User: The target is PLAT domain-containing protein.

Target sequence: MAAYIMQMHENILQTHIPIRYIDVEIAYVGEGEGTDVYIGAAGNRGEVYRYLFYVSGGPKAAGNHQVVHHLDVSSEVYDLKIVSNSSTPNHLVIRIYCRSGAGELIGVLSEHQMLKLAN

Starting minibinder: NREMTKEQILEIVSEFFQALREYDTGNISPDFQIIPGDGGLYRDAEAVRRTIAEAEAAIRWLRENL

Co-folded model of the target and the binder:
């Protein structure tokens, strides 16, 4: 099982442009058949978004990734939580595409900026 | 580097378990989206129930050993 947490706040990218939307891309890079993925996002004003999906493993590229599009993060602080049930270490690649209110890409975050469950 | 606390681990594993249970029982709330494969299914029922059993065992272990 892998778990990742990141608190998204208005200055996480250290820019003058506030984040309004994110796209969350998950890819499975483990050796197993695949993994279930849960994404939970909760805003400090009571907003909740929850996603459940499966990403496949294997030699084929198709089906090994998923993108949750256009997640509205207009609150001042969001907790982003990602869980997967594969036992393979470092089996996920996570990309968080941060967008302005106009939809412009203003930054990209990865699993390296997240608090990860220690084995 | 920072590590997750026991409380963070229990919370996030419990959120995953609860999402699987909502799918298994068909009680999908409006703020919860399942991204489907073909025919609106994300996974077969046996795989989901096995995963629920694994998550439940993990939560029990964490509560008893922490």
């Amino acid at each position: 099982m892998a778990a990742y947490i990141m608190q998204m706040h208005e200055n996480i990218l250290q820019t003058h442009i506030p984040i309004r939307y994110i796209d969350v891309e998950i890819a499975y890079v483990g050796e197993g058949e695949g993994t279930d993925v849960y994404i939970g996002a909760a805003g400090n004003r009571g907003e909740v978004y929850r996603y459940l999906f499966y990403v496949s493993g294997g030699p084929k590229a198709a089906g090994n990734h998923q993108v949750v599009h256009h997640l509205d993060v207009s609150s001042e602080v969001y907790d982003l939580k990602i869980v997967s049930n594969s036992s393979t270490p470092n089996h996920l690649v996570i990309r968080i595409y941060c967008r302005s209110g106009a939809g412009e890409l203003i930054g990209v975050l990865s699993e390296h900026q997240m608090l990860k469950l220690a084995n | 580097n920072r590590e997750m606390t026991k409380e963070q681990i229990l919370e996030i594993v419990s959120e995953f378990f609860q999402a699987l249970r909502e799918y298994d029982t068909g009680n999908i709330s409006p703020d919860f989206q399942i991204i489907p494969g073909d025919g609106g299914l994300y996974r077969d029922a046996e795989a989901v129930r096995r995963t629920i059993a694994e998550a439940e065992a993990a939560i029990r272990w964490l509560r008893e050993n922490l």

Reply: All structures and binding effects here are computed predictions, not experimental measurements.

User: What does F32L do to the binder?

Reply: Phe32, on the binder's strand, lies against target Arg50, Tyr51 and Leu52. The change is predicted to improve binding, making this mutant the incumbent, the best design so far. Leucine keeps target Arg50 and Tyr51 but leaves Leu52. Binder Thr51 gains a hydrogen bond to target Asp36, while binder Ser29 loses one to target Arg50. A smaller hydrophobic side chain may let the binder settle differently.

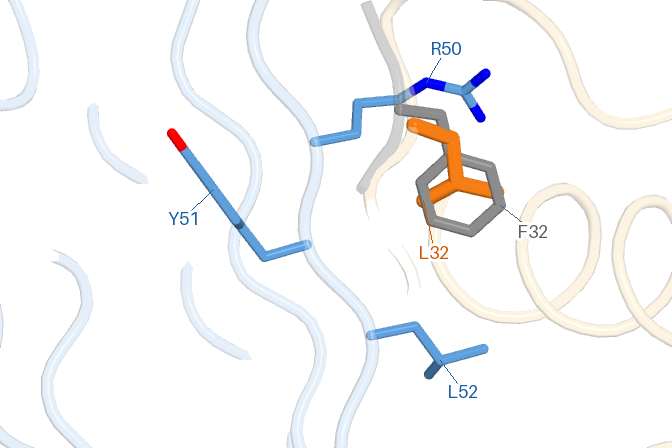
F32L, with the old side chain gray, the new one orange, and target Arg50, Tyr51 and Leu52 blue. In every panel, a dashed line is a polar contact in that particular model; the text goes by what most predictions agree on, which may be fewer bonds.

User: What about M4A?

Reply: Met4, in the binder's opening loop, touches target Ala3, Tyr4, Ile5, Leu115 and Lys116. Predicted affinity hardly moves, so the incumbent stays. Alanine makes no lasting contact, which suggests that the methionine's packing adds little overall.

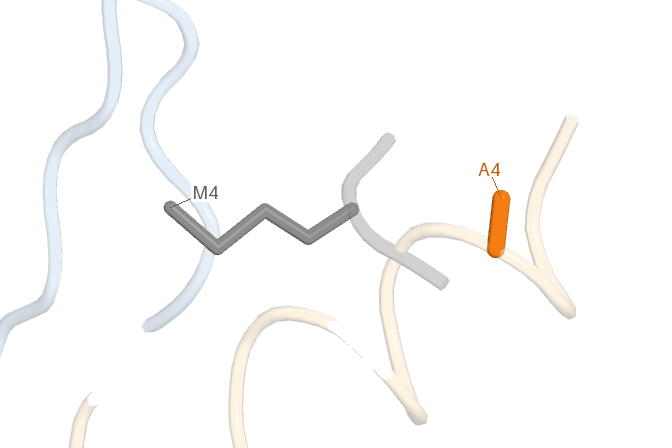
M4A, with the old binder laid onto the new pose.

User: And E22D+Y42E?

Reply: Glu22, on the binder's first helix, forms a salt bridge with target Arg50. Binder Tyr42, in a loop, hydrogen-bonds to target Asp36 and rests against it, Leu52, Phe53 and Tyr54. Predicted affinity falls sharply, and the pair is dropped. Aspartate preserves the bridge, but binder Glu42 has no stable contact, and binder Thr51 loses its bond to target Asp36. An acid probably suits this largely hydrophobic patch beside an aspartate poorly, though neither change is isolated.

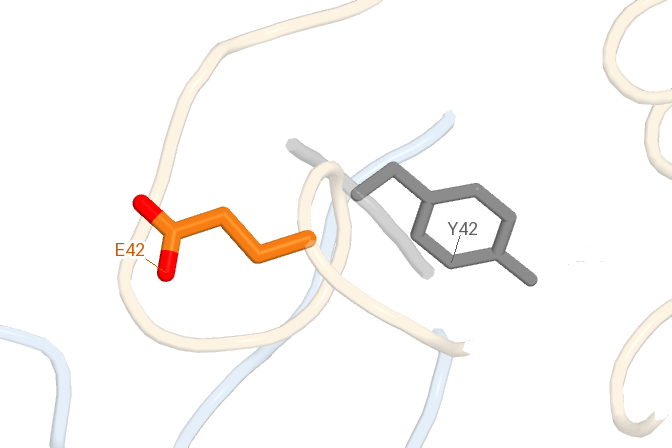
Y42E, with the old binder laid onto the new pose.

User: How does I12A+I34V fare?

Reply: Ile12, on the binder's first helix, meets target Ile5, Lys81 and Val83, and Ile34, on its strand, meets target Leu52. This mutant comes out ahead in the prediction and becomes the incumbent. Both smaller residues only graze the target. Binder Arg2 gains a backbone hydrogen bond with target Lys116 and binder Glu11 packs against target Lys81, while binder Val13 eases off target Met1. Less bulk may let other parts approach, but neither change can be credited alone.

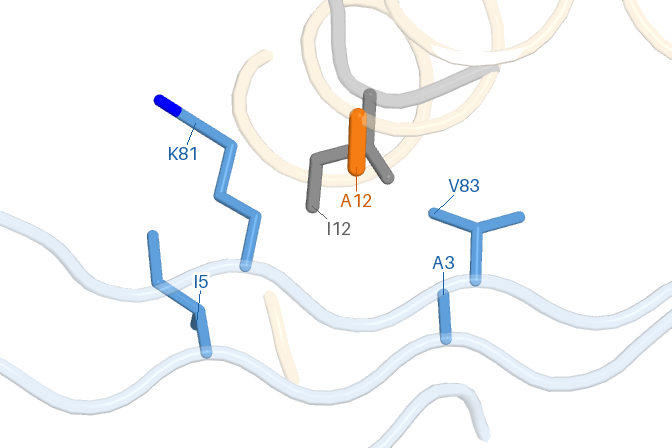
I12A beside target Ala3, Ile5, Lys81 and Val83.

User: What happens with T51G?

Reply: Thr51, on the binder's second helix, hydrogen-bonds to target Asp36 and Asn85. The change is computed to be roughly neutral and is not kept. Glycine merely brushes target Asn85, so those bonds appear dispensable.

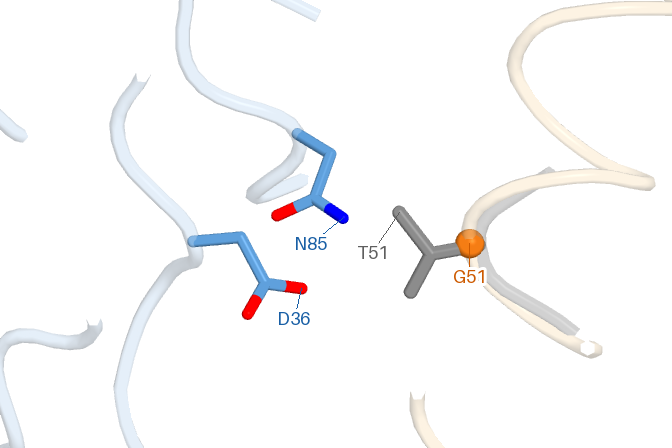
T51G beside target Asp36 and Asn85.

User: And E15Y+L32Q?

Reply: Glu15, on the binder's first helix, hydrogen-bonds to target Tyr38 and pairs with the charge of target Lys81. Binder Leu32 lies on target Arg50 and Tyr51. The pair is predicted to impair binding severely, and the incumbent stands. The binder adopts a different pose, in which neither new residue holds a contact. Losing the salt bridge, making the strand more polar, or both could be responsible.

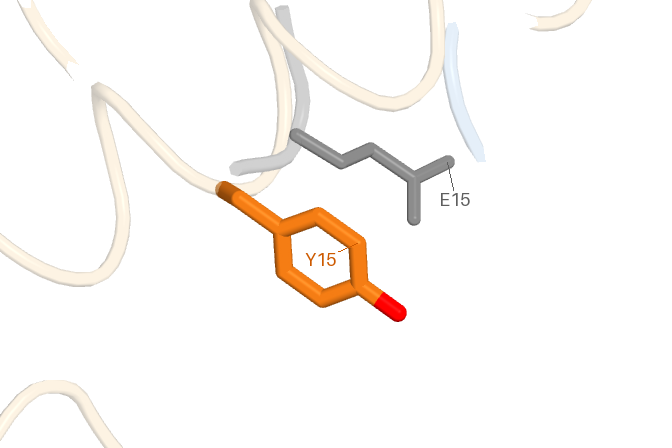
E15Y, with the old binder laid onto the new pose.

User: What does Y42V do?

Reply: It replaces the binder ring that spans target Asp36, Leu52, Phe53 and Tyr54. The mutant comes out far behind in the prediction and is set aside. Valine scarcely reaches target Asp36, and binder Thr51 loses its bond there, although binder Tyr23 now packs against target Leu52. This single change shows that the tyrosine matters in the model, probably for its reach, broad ring and hydroxyl.

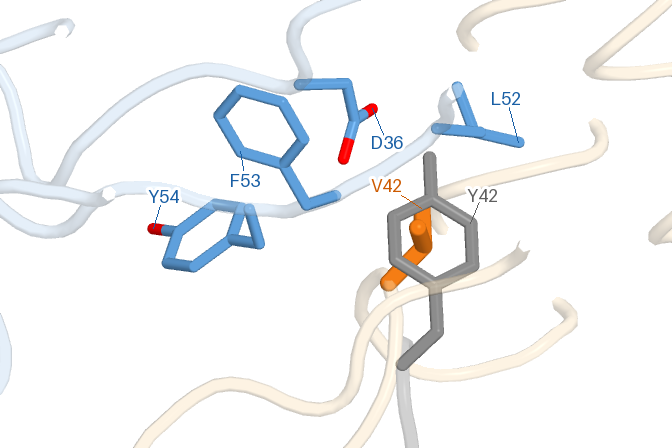
Y42V beside target Asp36, Leu52, Phe53 and Tyr54.

User: How about R2W+Y42I?

Reply: Binder Arg2 touches target Leu115 and shares a backbone hydrogen bond with target Lys116, while binder Tyr42 covers the patch just described. The combination is computed to be strongly unfavorable, so neither change is kept. Tryptophan finds no steady partner. Isoleucine retains target Asp36 and Leu52 but loses the hydrogen bond and both aromatic neighbors. Hydrophobicity alone seems insufficient at position 42, though R2W may share the blame.

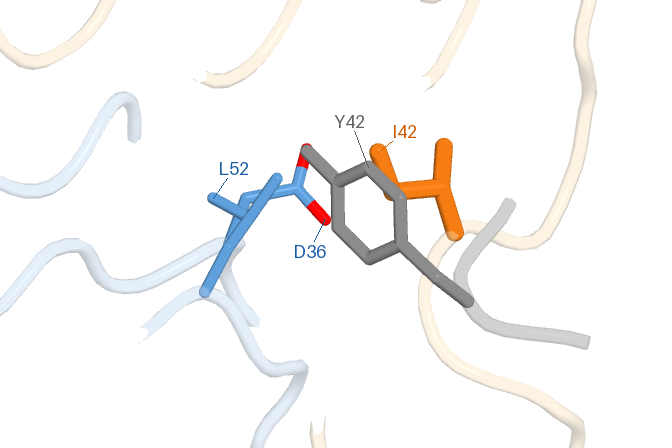
Y42I beside target Asp36 and Leu52, with the old binder laid onto the new pose.

User: And M4Q?

Reply: Binder Met4 currently touches target Ala3 to Ile5 and Leu115 to Leu117, with a backbone bond to Lys116. The prediction is about level, leaving the incumbent in place. Glutamine holds none of these contacts, and binder Arg2 loses its backbone bond. Binder Ala12 and Ala58 gain packing against target Lys81 and Met1, respectively, which may compensate.

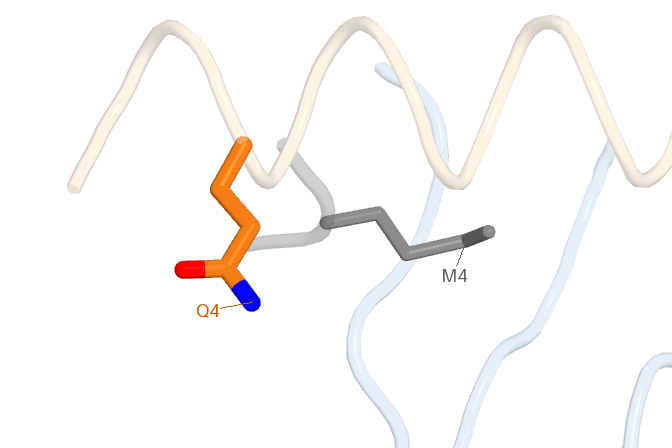
M4Q, with the old binder laid onto the new pose.

User: What about M4A+L62I?

Reply: Binder Met4 has those same contacts, while Leu62, on the binder's second helix, has no regular contact with the target. The pair is predicted to boost binding and is carried forward in the new incumbent. Binder Ala4 keeps target Leu115 and Lys116, backbone bond included, and binder Ile62 still has no steady partner. Binder Ala12 and Ala58 gain the same packing as in the neutral M4Q mutant, so the contacts do not explain the gain. M4A was neutral on an earlier incumbent, and L62I is untested alone.

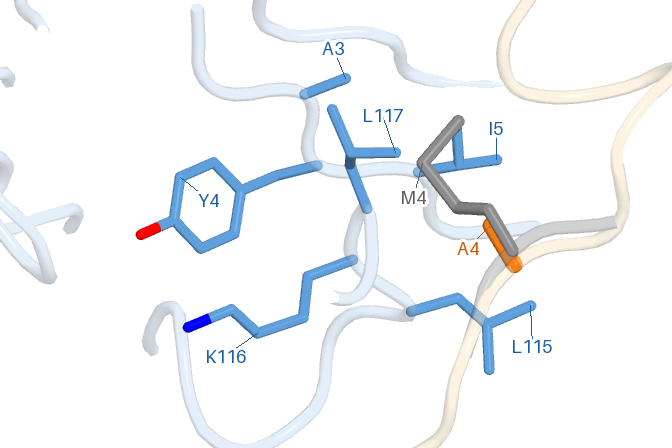
M4A beside target Ala3 to Ile5 and Leu115 to Leu117.

User: What comes of N1F+I9K?

Reply: Binder Asn1 hydrogen-bonds to the backbone of target Glu111 and Met114 and touches Lys116. Ile9, on the binder's first helix, rests on target Leu117. Predicted affinity falls, and the incumbent remains. Phenylalanine only skims target Met114, lysine still reaches target Leu117, and binder Glu3 loses target Ala118. The lost hydrogen bonds are a plausible cause, though a charge beside leucine could also cost something.

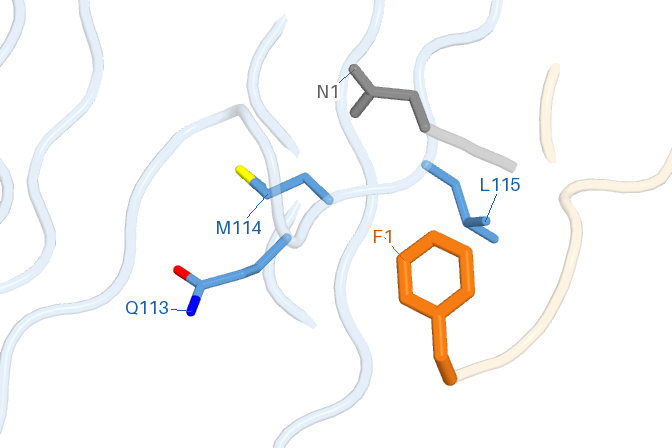
N1F beside target Gln113, Met114 and Leu115, with the old binder laid onto the new pose.

User: And R2K+V13L?

Reply: Binder Arg2 contacts target Leu115 and the Lys116 backbone, while Val13, on the binder's first helix, lightly touches target Met1 and Val83. Predicted binding is essentially unchanged, and the pair is not adopted. Lysine keeps the backbone bond without the packing, and leucine settles against target Met1. A small loss and a small gain may cancel.

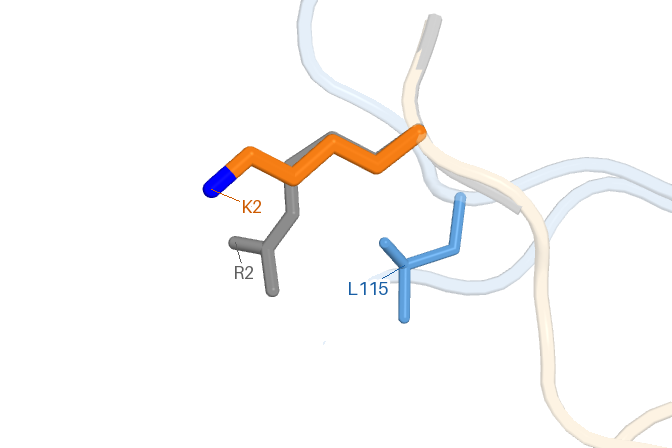
R2K beside target Leu115.

User: How does I9S+Q33E compare?

Reply: Binder Ile9 sits on target Leu117. Gln33, on the binder's strand, makes backbone hydrogen bonds with target Arg50 and Leu52 and lies against Tyr51. The mutant roughly ties in the prediction, so the incumbent holds. Serine hardly meets target Leu117, but binder Ile62 now does, and binder Trp61 reaches target Ala118 and Asn119. Glutamate keeps the glutamine's contacts, presumably because strand pairing relies on the backbone.

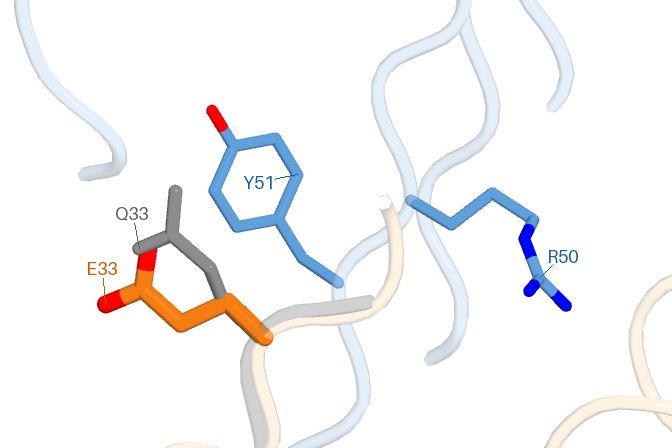
Q33E beside target Arg50 and Tyr51.

User: What does A55M do?

Reply: Ala55, on the binder's second helix, is just within reach of target Met1. There is no appreciable predicted effect, and the change is left out. The methionine packs against target Met1, as does binder Val13, but binder Phe16 loses that contact. Binder Thr51 and Glu54 also lose interactions with target Asn85. The added bulk seems to trade some contacts for others.

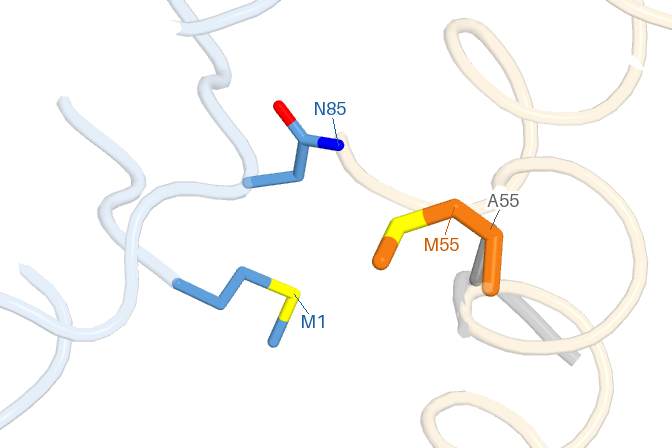
A55M beside target Met1 and Asn85.

User: And Y23F+L32S?

Reply: Tyr23, on the binder's first helix, grazes target Leu52, and binder Leu32 covers target Arg50 and Tyr51. The pair is predicted to diminish binding and is discarded. Phenylalanine keeps the same light contact, but serine only brushes target Arg50, and binder Asp31 loses its salt bridge to that arginine. Lost packing at position 32 is the likelier cause, though it is not isolated.

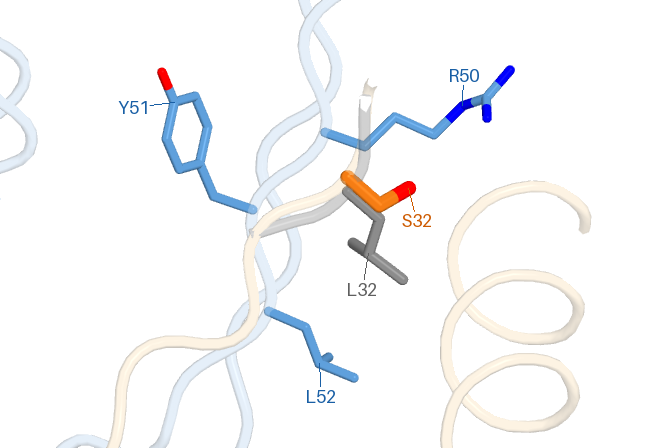
L32S beside target Arg50, Tyr51 and Leu52.

User: What about N1Q+Q33E?

Reply: Binder Asn1 bonds to the backbone of target Glu111 and Met114 and touches Lys116, while binder Gln33 runs along target Arg50 to Leu52. Predicted affinity stays about the same, and the incumbent is retained. Both replacements preserve those contacts, and binder Ile35 adds one with target Gln66. Glutamine's amide can probably stand in for asparagine's.

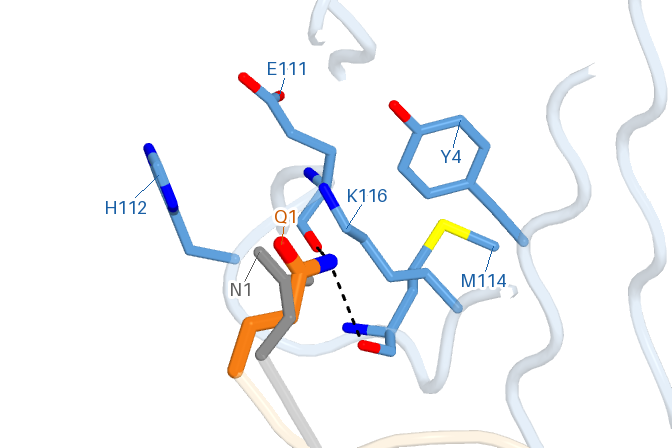
N1Q beside target Tyr4, Glu111, His112, Met114 and Lys116.

User: Which design is best overall?

Reply: The incumbent, carrying M4A+I12A+F32L+I34V+L62I, comes out far ahead of the start in the prediction, and its interface is modelled with confidence.

Final sequence: NREATKEQILEAVSEFFQALREYDTGNISPDLQVIPGDGGLYRDAEAVRRTIAEAEAAIRWIRENL

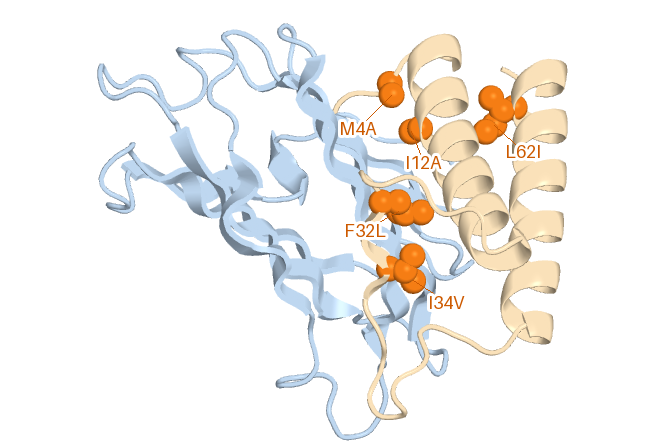
The final complex, with the target pale blue, the binder pale orange, and side chains that differ from the start as orange spheres.

User: What does this target want from a binder?

Reply: The predictions most clearly favor tyrosine at binder position 42, hydrogen-bonded to target Asp36 and packed against target Leu52, Phe53 and Tyr54. Every mutant replacing it falls far behind, although only valine is tested alone.

They also favor a binder strand paired with target Arg50 to Leu52, with leucine at position 32 in preference to phenylalanine. Position 33 accepts glutamine or glutamate. On the binder's first helix, Glu15 engages target Tyr38 and Lys81, and Phe16 spreads across target Met1, Tyr38, Leu52 and Val83. Binder Glu22 and Asp31 pair with target Arg50, and binder Arg43 with target Asp36. The case for these charges and for Phe16 rests mainly on modelled contacts, since none is changed alone.

An amide side chain suits binder position 1, and alanine suffices at positions 4 and 12 alongside the accompanying changes. Extra bulk at 55 brings no predicted gain. The predictions argue against losing Tyr42 and, more tentatively because the changes come in pairs, against a polar residue at 32, an aromatic at 1 or 15, tryptophan at 2 and lysine at 9.